Q: What is the target, and where does the binder sit?

A: It is Chromobacterium fructose-1,6-bisphosphatase, possibly one domain of it. A 67-residue helical minibinder lies across several strands and their neighboring loops and helices. All structures and binding effects here are a prediction model's presumably reasonable guesses, not measurements.

Q: Here is the target: MTSAGFDTRCRHAHSVEEFSYLWDGSEEGWVLWRIRDDRSQISLNFDTAGPSISQIKILKKIIPAYQALSASELLKTLRGKSCLEFEELSGREAKVIADKLKQAGMQCIEKVSRQIRYGFIKNGSMFLTVENDLLHQAVVERAIKECMPMHDMES

And the starting binder, our first parent sequence: STDRLIDFLVLMEAQIRADAGKLDFEKAEKNFLDLLERKGPSEEEKKKFLAKLEAIKKMYEEARRQQ

Modelled complex:
């Protein structure tokens, strides 16, 4: 029996056949989830060797991480940079921030990464993640071939 | 790699959006933290994963409040 929330049987598994309980009917309630995980990275172009004073004010208004810095500190941090790349965000979060930056007149580029992620959930409450990357891929491919119930989602 | 950590967070978020009442968040959180410890990412990466987990926890609490 595995603990709720995470199936620990996967820690020592070496073969796809050790996961047959996912599709052979011996344990009810397992569903393969296929999730479209769109990510986006925002980049700003300053046209110069760093942001203008007006651009600094815009950044402090829109980007929470910069609100705690003084305008002088932020300027020193960004001086000499023709562009600024943010950490990758969910597509939903990135759109909100990018729309605000564009409305404020910033030159803003979004680099979208579309990924499909798979996982196994039993009864909506127990997650199984196969920790070895190659084994994970093989288990997912086998689950699809065996026609496991599949639930499609967008992140 | 940290891909399986990302997969886990994405699955938790998806379950919250689909039906938060089915998610045993306390167990999922504990199991995620166990996986995070086993993967041993840098302190900087660990901090980022913990921040993402906290954001998901807030999503969960809000979703449960609306039920």
């Amino acid at each position: 029996m595995t603990s709720a929330g995470f199936d620990t049987r996967c820690r020592h598994a070496h073969s796809v056949e050790e996961f047959s309980y996912l599709w052979d009917g011996s344990e009810e309630g397992w569903v393969l989830w296929r999730i479209r995980d769109d990510r986006s990275q925002i980049s700003l172009n300053f046209d110069t060797a760093g942001p203008s004073i007006s651009q600094i004010k815009i950044l402090k208004k829109i980007i929470p991480a910069y609100q705690a810095l003084s305008a002088s500190e932020l300027l020193k941090t960004l001086r000499g940079k023709s562009c600024l790349e943010f950490e990758e965000l969910s597509g939903r979060e990135a759109k909100v921030i990018a729309d605000k930056l564009k409305q404020a007149g910033m030159q803003c580029i979004e680099k979208v990464s579309r990924q499909i992620r798979y996982g196994f959930i039993k009864n909506g409450s127990m997650f199984l993640t196969v920790e070895n990357d190659l084994l994970h891929q093989a288990v997912v491919e086998r689950a699809i071939k065996e026609c496991m119930p599949m639930h499609d989602m967008e992140s | 790699s940290t891909d399986r950590l990302i997969d886990f967070l994405v699955l938790m978020e998806a379950q919250i959006r689909a039906d938060a009442g089915k998610l045993d968040f306390e167990k999922a959180e504990k199991n995620f933290l166990d996986l995070l410890e086993r993967k041993g990412p840098s302190e900087e990466e660990k901090k980022k994963f913990l921040a993402k987990l906290e954001a998901i926890k807030k999503m969960y609490e809000e979703a449960r409040r609306q039920q």

What do the binder swaps R17K, D24G and K39S do?

A: Predicted binding is greatly reduced. In the parent, binder R17 lies against target R92, while binder D24 and K39 only graze the surface. The design cannot be placed reliably, leaving the cause unclear.

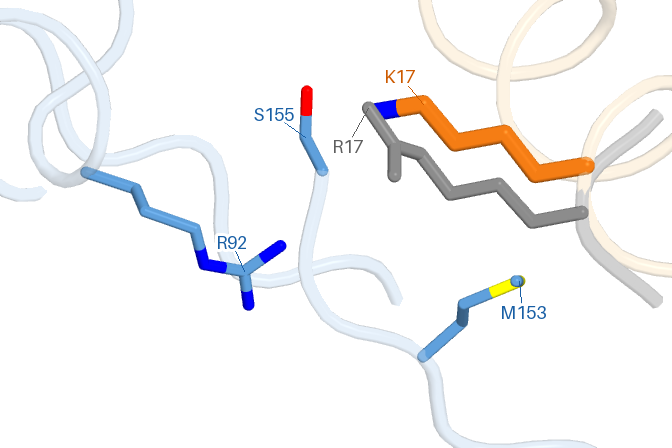
R17K beside target R92, M153 and S155, with the old side chain gray, the new one orange and target residues blue. The close-ups each come from a single predicted structure, whose polar contacts are dashed; the discussion ignores those that don't recur across predictions.

Q: What about R38D, in helix 2?

A: Predicted affinity decreases. Binder R38 forms a salt bridge with target E131, despite the positive target R11 nearby. Aspartate pairs with target R11 instead and touches target F6, apparently a poorer trade.

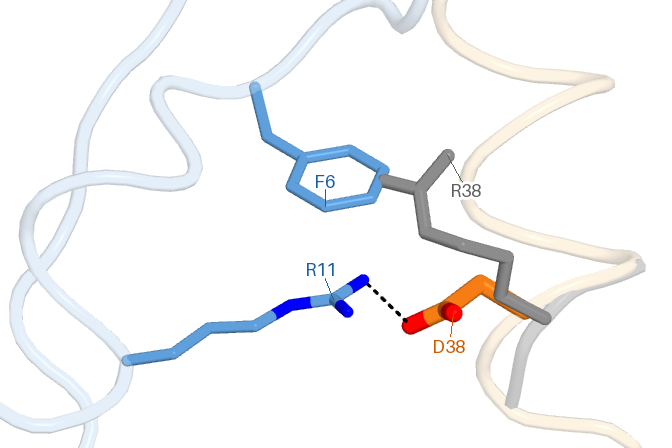
R38D with target F6 and R11, the old binder overlaid on the new pose.

Q: And R38M?

A: It is also inferior by the score. Methionine keeps contact with target R11 but has no charge. Both replacements lose the bridge to target E131, suggesting that it outweighs the repulsion between the arginines.

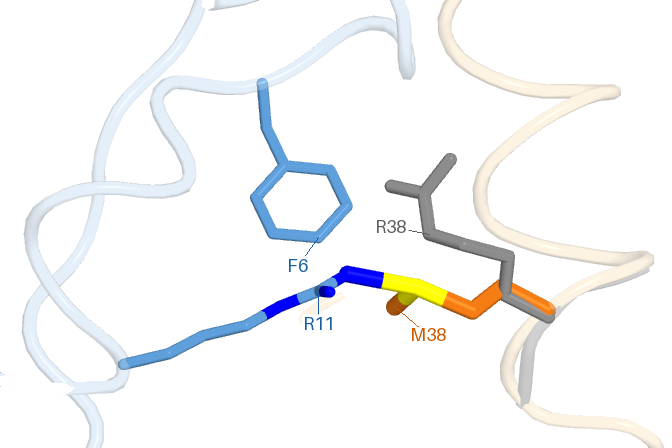
R38M with target F6 and R11, the old binder overlaid on the new pose.

Q: How do V10A, L23Y and K27R fare?

A: They are predicted to be very damaging. Binder position 10 keeps target I35 but loses target R117, loop position 23 leaves target F127, and position 27 still meets target A4. Lost packing may be responsible, but no swap is isolated.

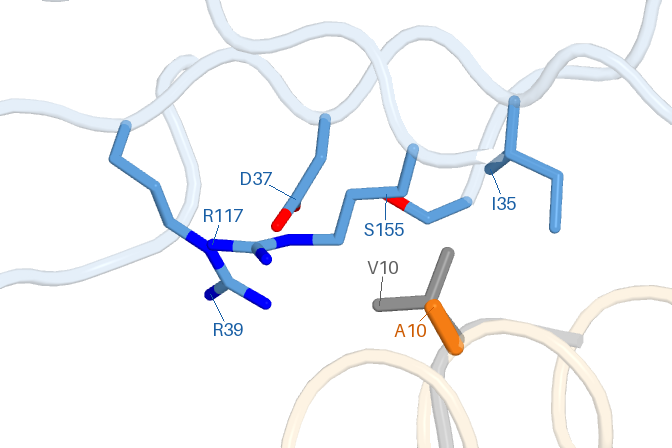
V10A among target I35, D37 and R117.

Q: What happens with S1N, D7H and R38G?

A: Predicted affinity decreases sharply, and no dependable pose emerges. The parent's S1 hydrogen-bonds to target D133, and its D7 and R38 form salt bridges with target R117 and E131. Disturbing these polar anchors together probably costs too much.

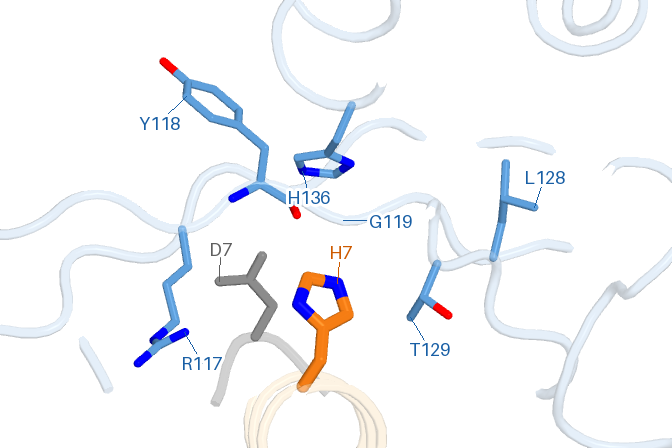
D7H near target R117, T129 and H136.

Q: And A14P, K22H and K27Y?

A: They are predicted to destabilize the complex severely. Binder A14 rests on target W33 and I35; proline meets target M153 instead, in a shifted pose. Binder position 22 loses target G124, while Y27 hydrogen-bonds to the target's D7. Proline may distort helix 1, though the other swaps could contribute.

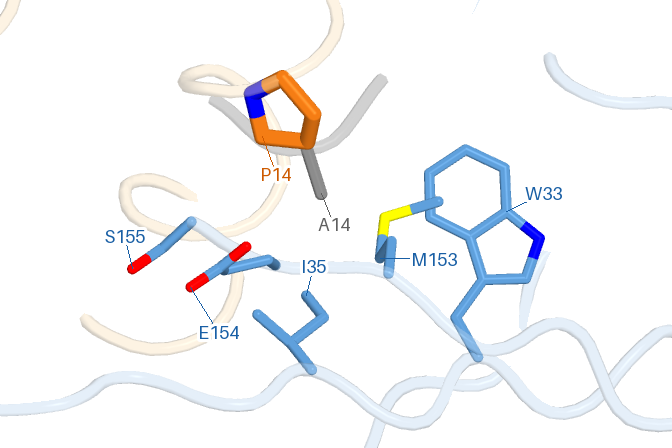
A14P beside target W33, I35 and M153.

Q: What does K52R do in helix 3?

A: Predicted binding is improved, and this becomes the parent sequence. Either side chain sits near the like-charged target R39, so the local contacts do not explain the gain. Elsewhere, binder Q15 gains a hydrogen bond to the backbone of target G124, which may help.

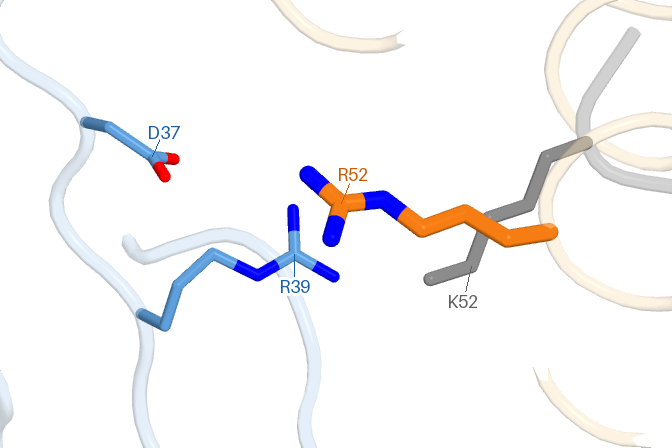
K52R with target D37 and R39.

Q: How about I6Q, K27H and L35R?

A: Predicted binding is essentially unchanged, so the parent stays. Binder R35 adds a salt bridge to leucine's contact with target E131 and hydrogen-bonds to target T129, while Q6 still meets target R117. However, binder position 27 loses its backbone bond to target A4, and K48 its bridge to target E87. Gains and losses may cancel.

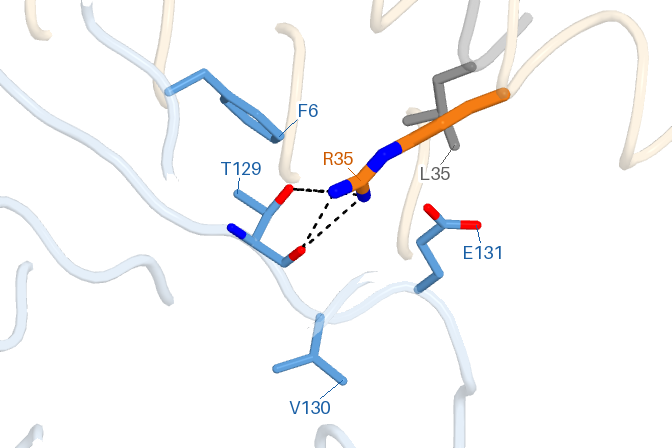
L35R near target T129, V130 and E131.

Q: What comes of L11Y, Q15L and K48I?

A: The design is far inferior by the score. Binder L11 occupies the hydrophobic patch of target W33, I35 and F127. Tyrosine reaches it too, but the pose shifts, perhaps from crowding. Binder L15 loses the hydrogen bond to target G124, and I48 cannot form a salt bridge with target E87.

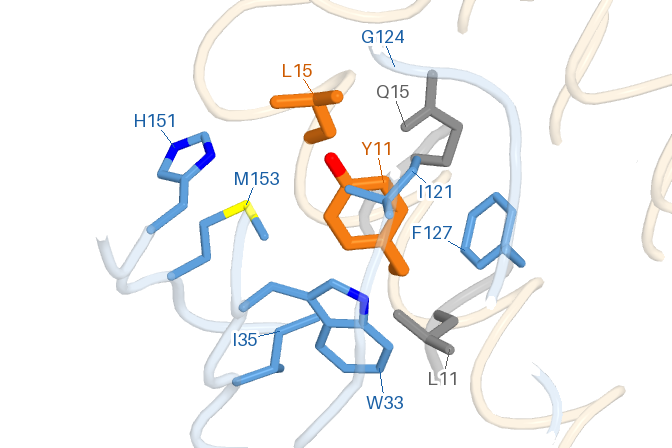
L11Y and Q15L among target W33, I35, G124, F127 and M153.

Q: And I6E, V10A and A55R?

A: Predicted affinity increases, and all three enter the parent sequence. Binder R55 reaches target L89, where alanine had no stable contact. Binder E6 stays on target R117, A10 keeps only target D37, and D7 gains a hydrogen bond to target H136. The new contacts may outweigh placing binder E6 and R55 near like charges, target D37 and R39. V10A also appeared in a much poorer design, so its own effect is unresolved.

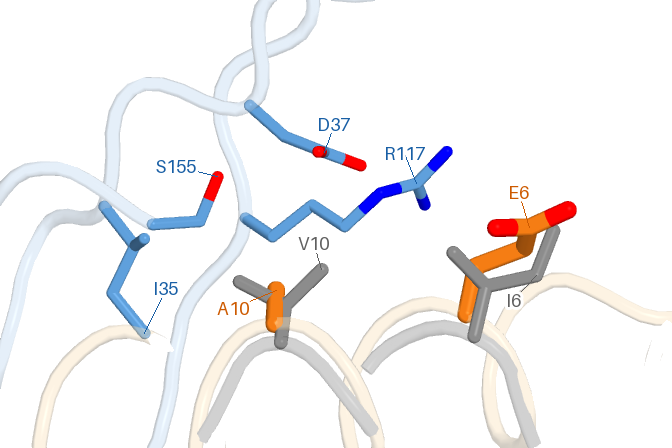
V10A and I6E with target I35, D37 and R117.

Q: What about D3W, D7K and M12W?

A: Predicted binding is steeply reduced, with no trustworthy placement. Binder D3 and M12 have little target contact, but D7 engages target R117 and H136. Reversing its charge beside an arginine is a plausible cause, though the bulky tryptophans may matter too.

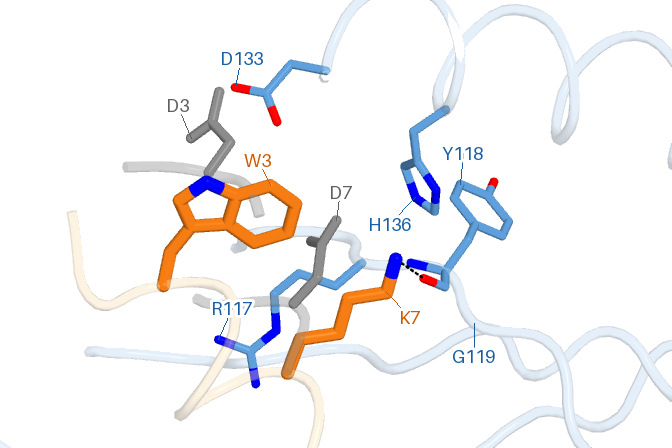
D7K and D3W near target R117, D133 and H136.

Q: And D7P, K22R and R55A?

A: These are predicted to be highly damaging, and the pose is uncertain. The swaps remove the carboxylate that pairs with target R117 and the side chain that reaches target L89. Proline may also disrupt helix 1. Binder K22 only brushes a target loop in the parent.

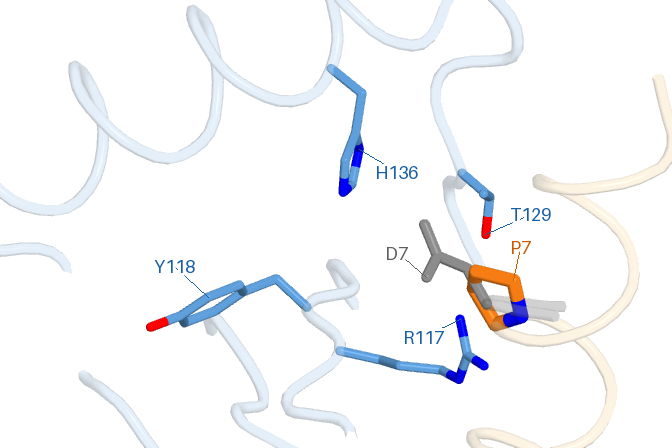
D7P beside target R117, Y118 and H136.

Q: How do F8Y, A14L and R38W turn out?

A: They are predicted to destabilize the complex greatly. Binder position 8 moves from target F6 to F127, L14 adds target M153, and W38 forfeits the bridge to target E131. The pose shifts, and binder S1 and D7 lose their hydrogen bonds. Added bulk may be displacing the helix.

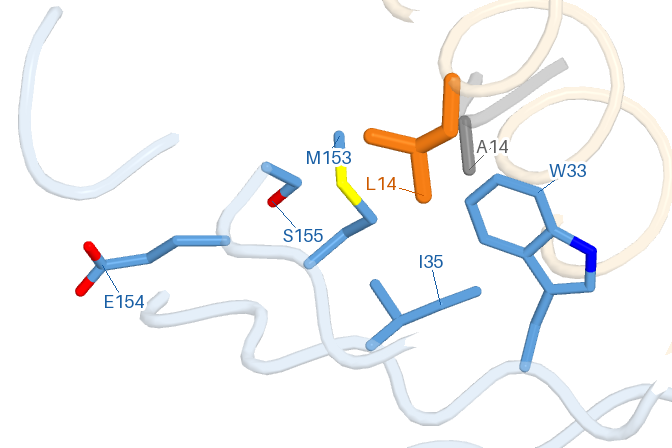
A14L with target W33, I35 and M153.

Q: What of E6I, N31Q and M59F?

A: They are predicted to be tolerated, without a clear gain, so the parent is kept. Binder Q31 adds a hydrogen bond to the backbone of target F6, I6 keeps target R117 without the like charge near target D37, and position 59 stays off the interface. Losing the bond from binder D7 to target H136 may offset any benefit.

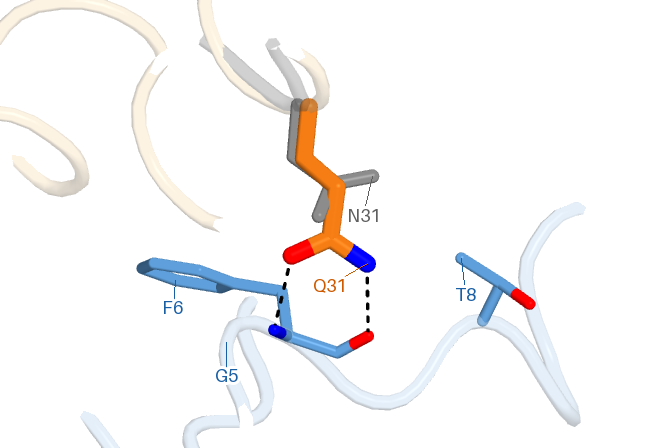
N31Q near target G5, F6 and T8.

Q: And L35F?

A: Predicted affinity is about the same, and the swap is not kept. Phenylalanine lies against target E131 as leucine does, suggesting room for a ring, although binder D7 and K39 lose hydrogen bonds to the target.

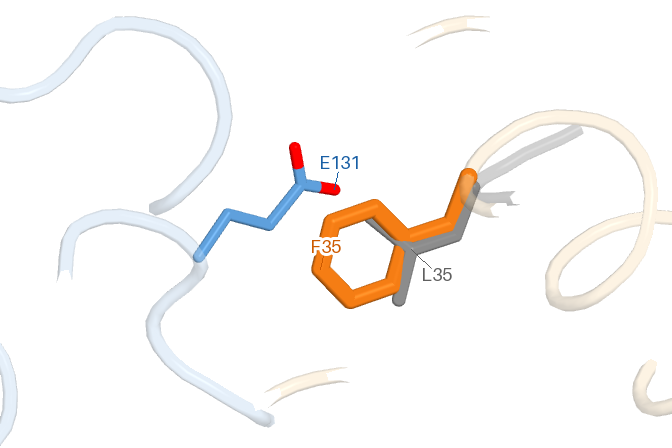
L35F beside target E131.

Q: What does A10Y do?

A: Predicted binding is strongly reduced. Tyrosine adds a hydrogen bond to alanine's partner, target D37, and reaches target R117 and S155. But binder D7 loses its packing against target R117 and its bond to target H136, so the ring probably disturbs a more valuable arrangement.

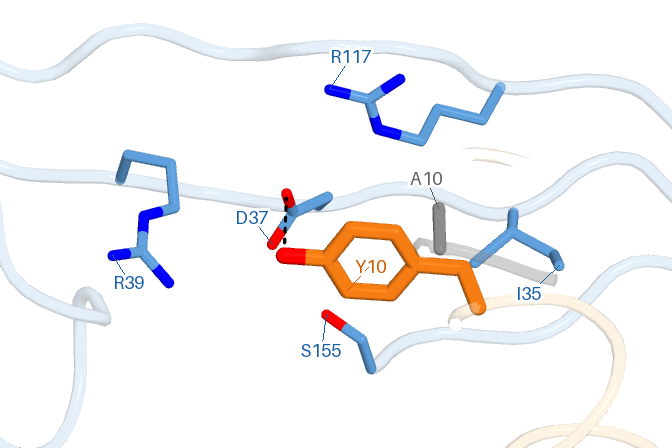
A10Y among target D37, R117 and S155.

Q: Which design is best overall?

A: The one carrying I6E, V10A, K52R and A55R, which is far superior to the start by the score and has a confidently predicted interface: STDRLEDFLALMEAQIRADAGKLDFEKAEKNFLDLLERKGPSEEEKKKFLARLERIKKMYEEARRQQ

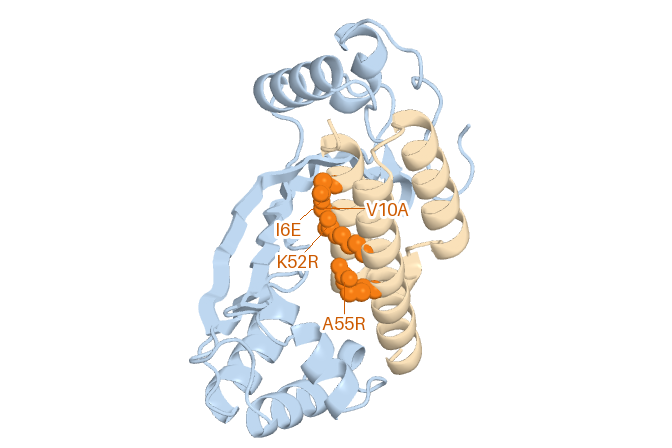
The final complex, with the target pale blue, the binder pale orange and side chains changed from the start as orange spheres.

Q: What does this target want from a binder?

A: The predictions favor a closely seated helix 1, with binder L11 and A14 on target W33 and I35, F8 on target F6, and Q15 bonded to the backbone of target G124. Binder S1 and R4 engage target D133, and an acidic D7 holds target R117 and H136. These preferences rest on modelled contacts and combined swaps.

Single swaps favor arginine at binder position 38, facing target E131; arginine at 52, which pairs with target D37 in the final model; and alanine over tyrosine at 10. Binder positions 6 and 35 appear more permissive. The predictions argue against proline in helix 1, extra bulk at binder positions 10, 11 and 14, and giving up the salt bridges to target R117 and E131.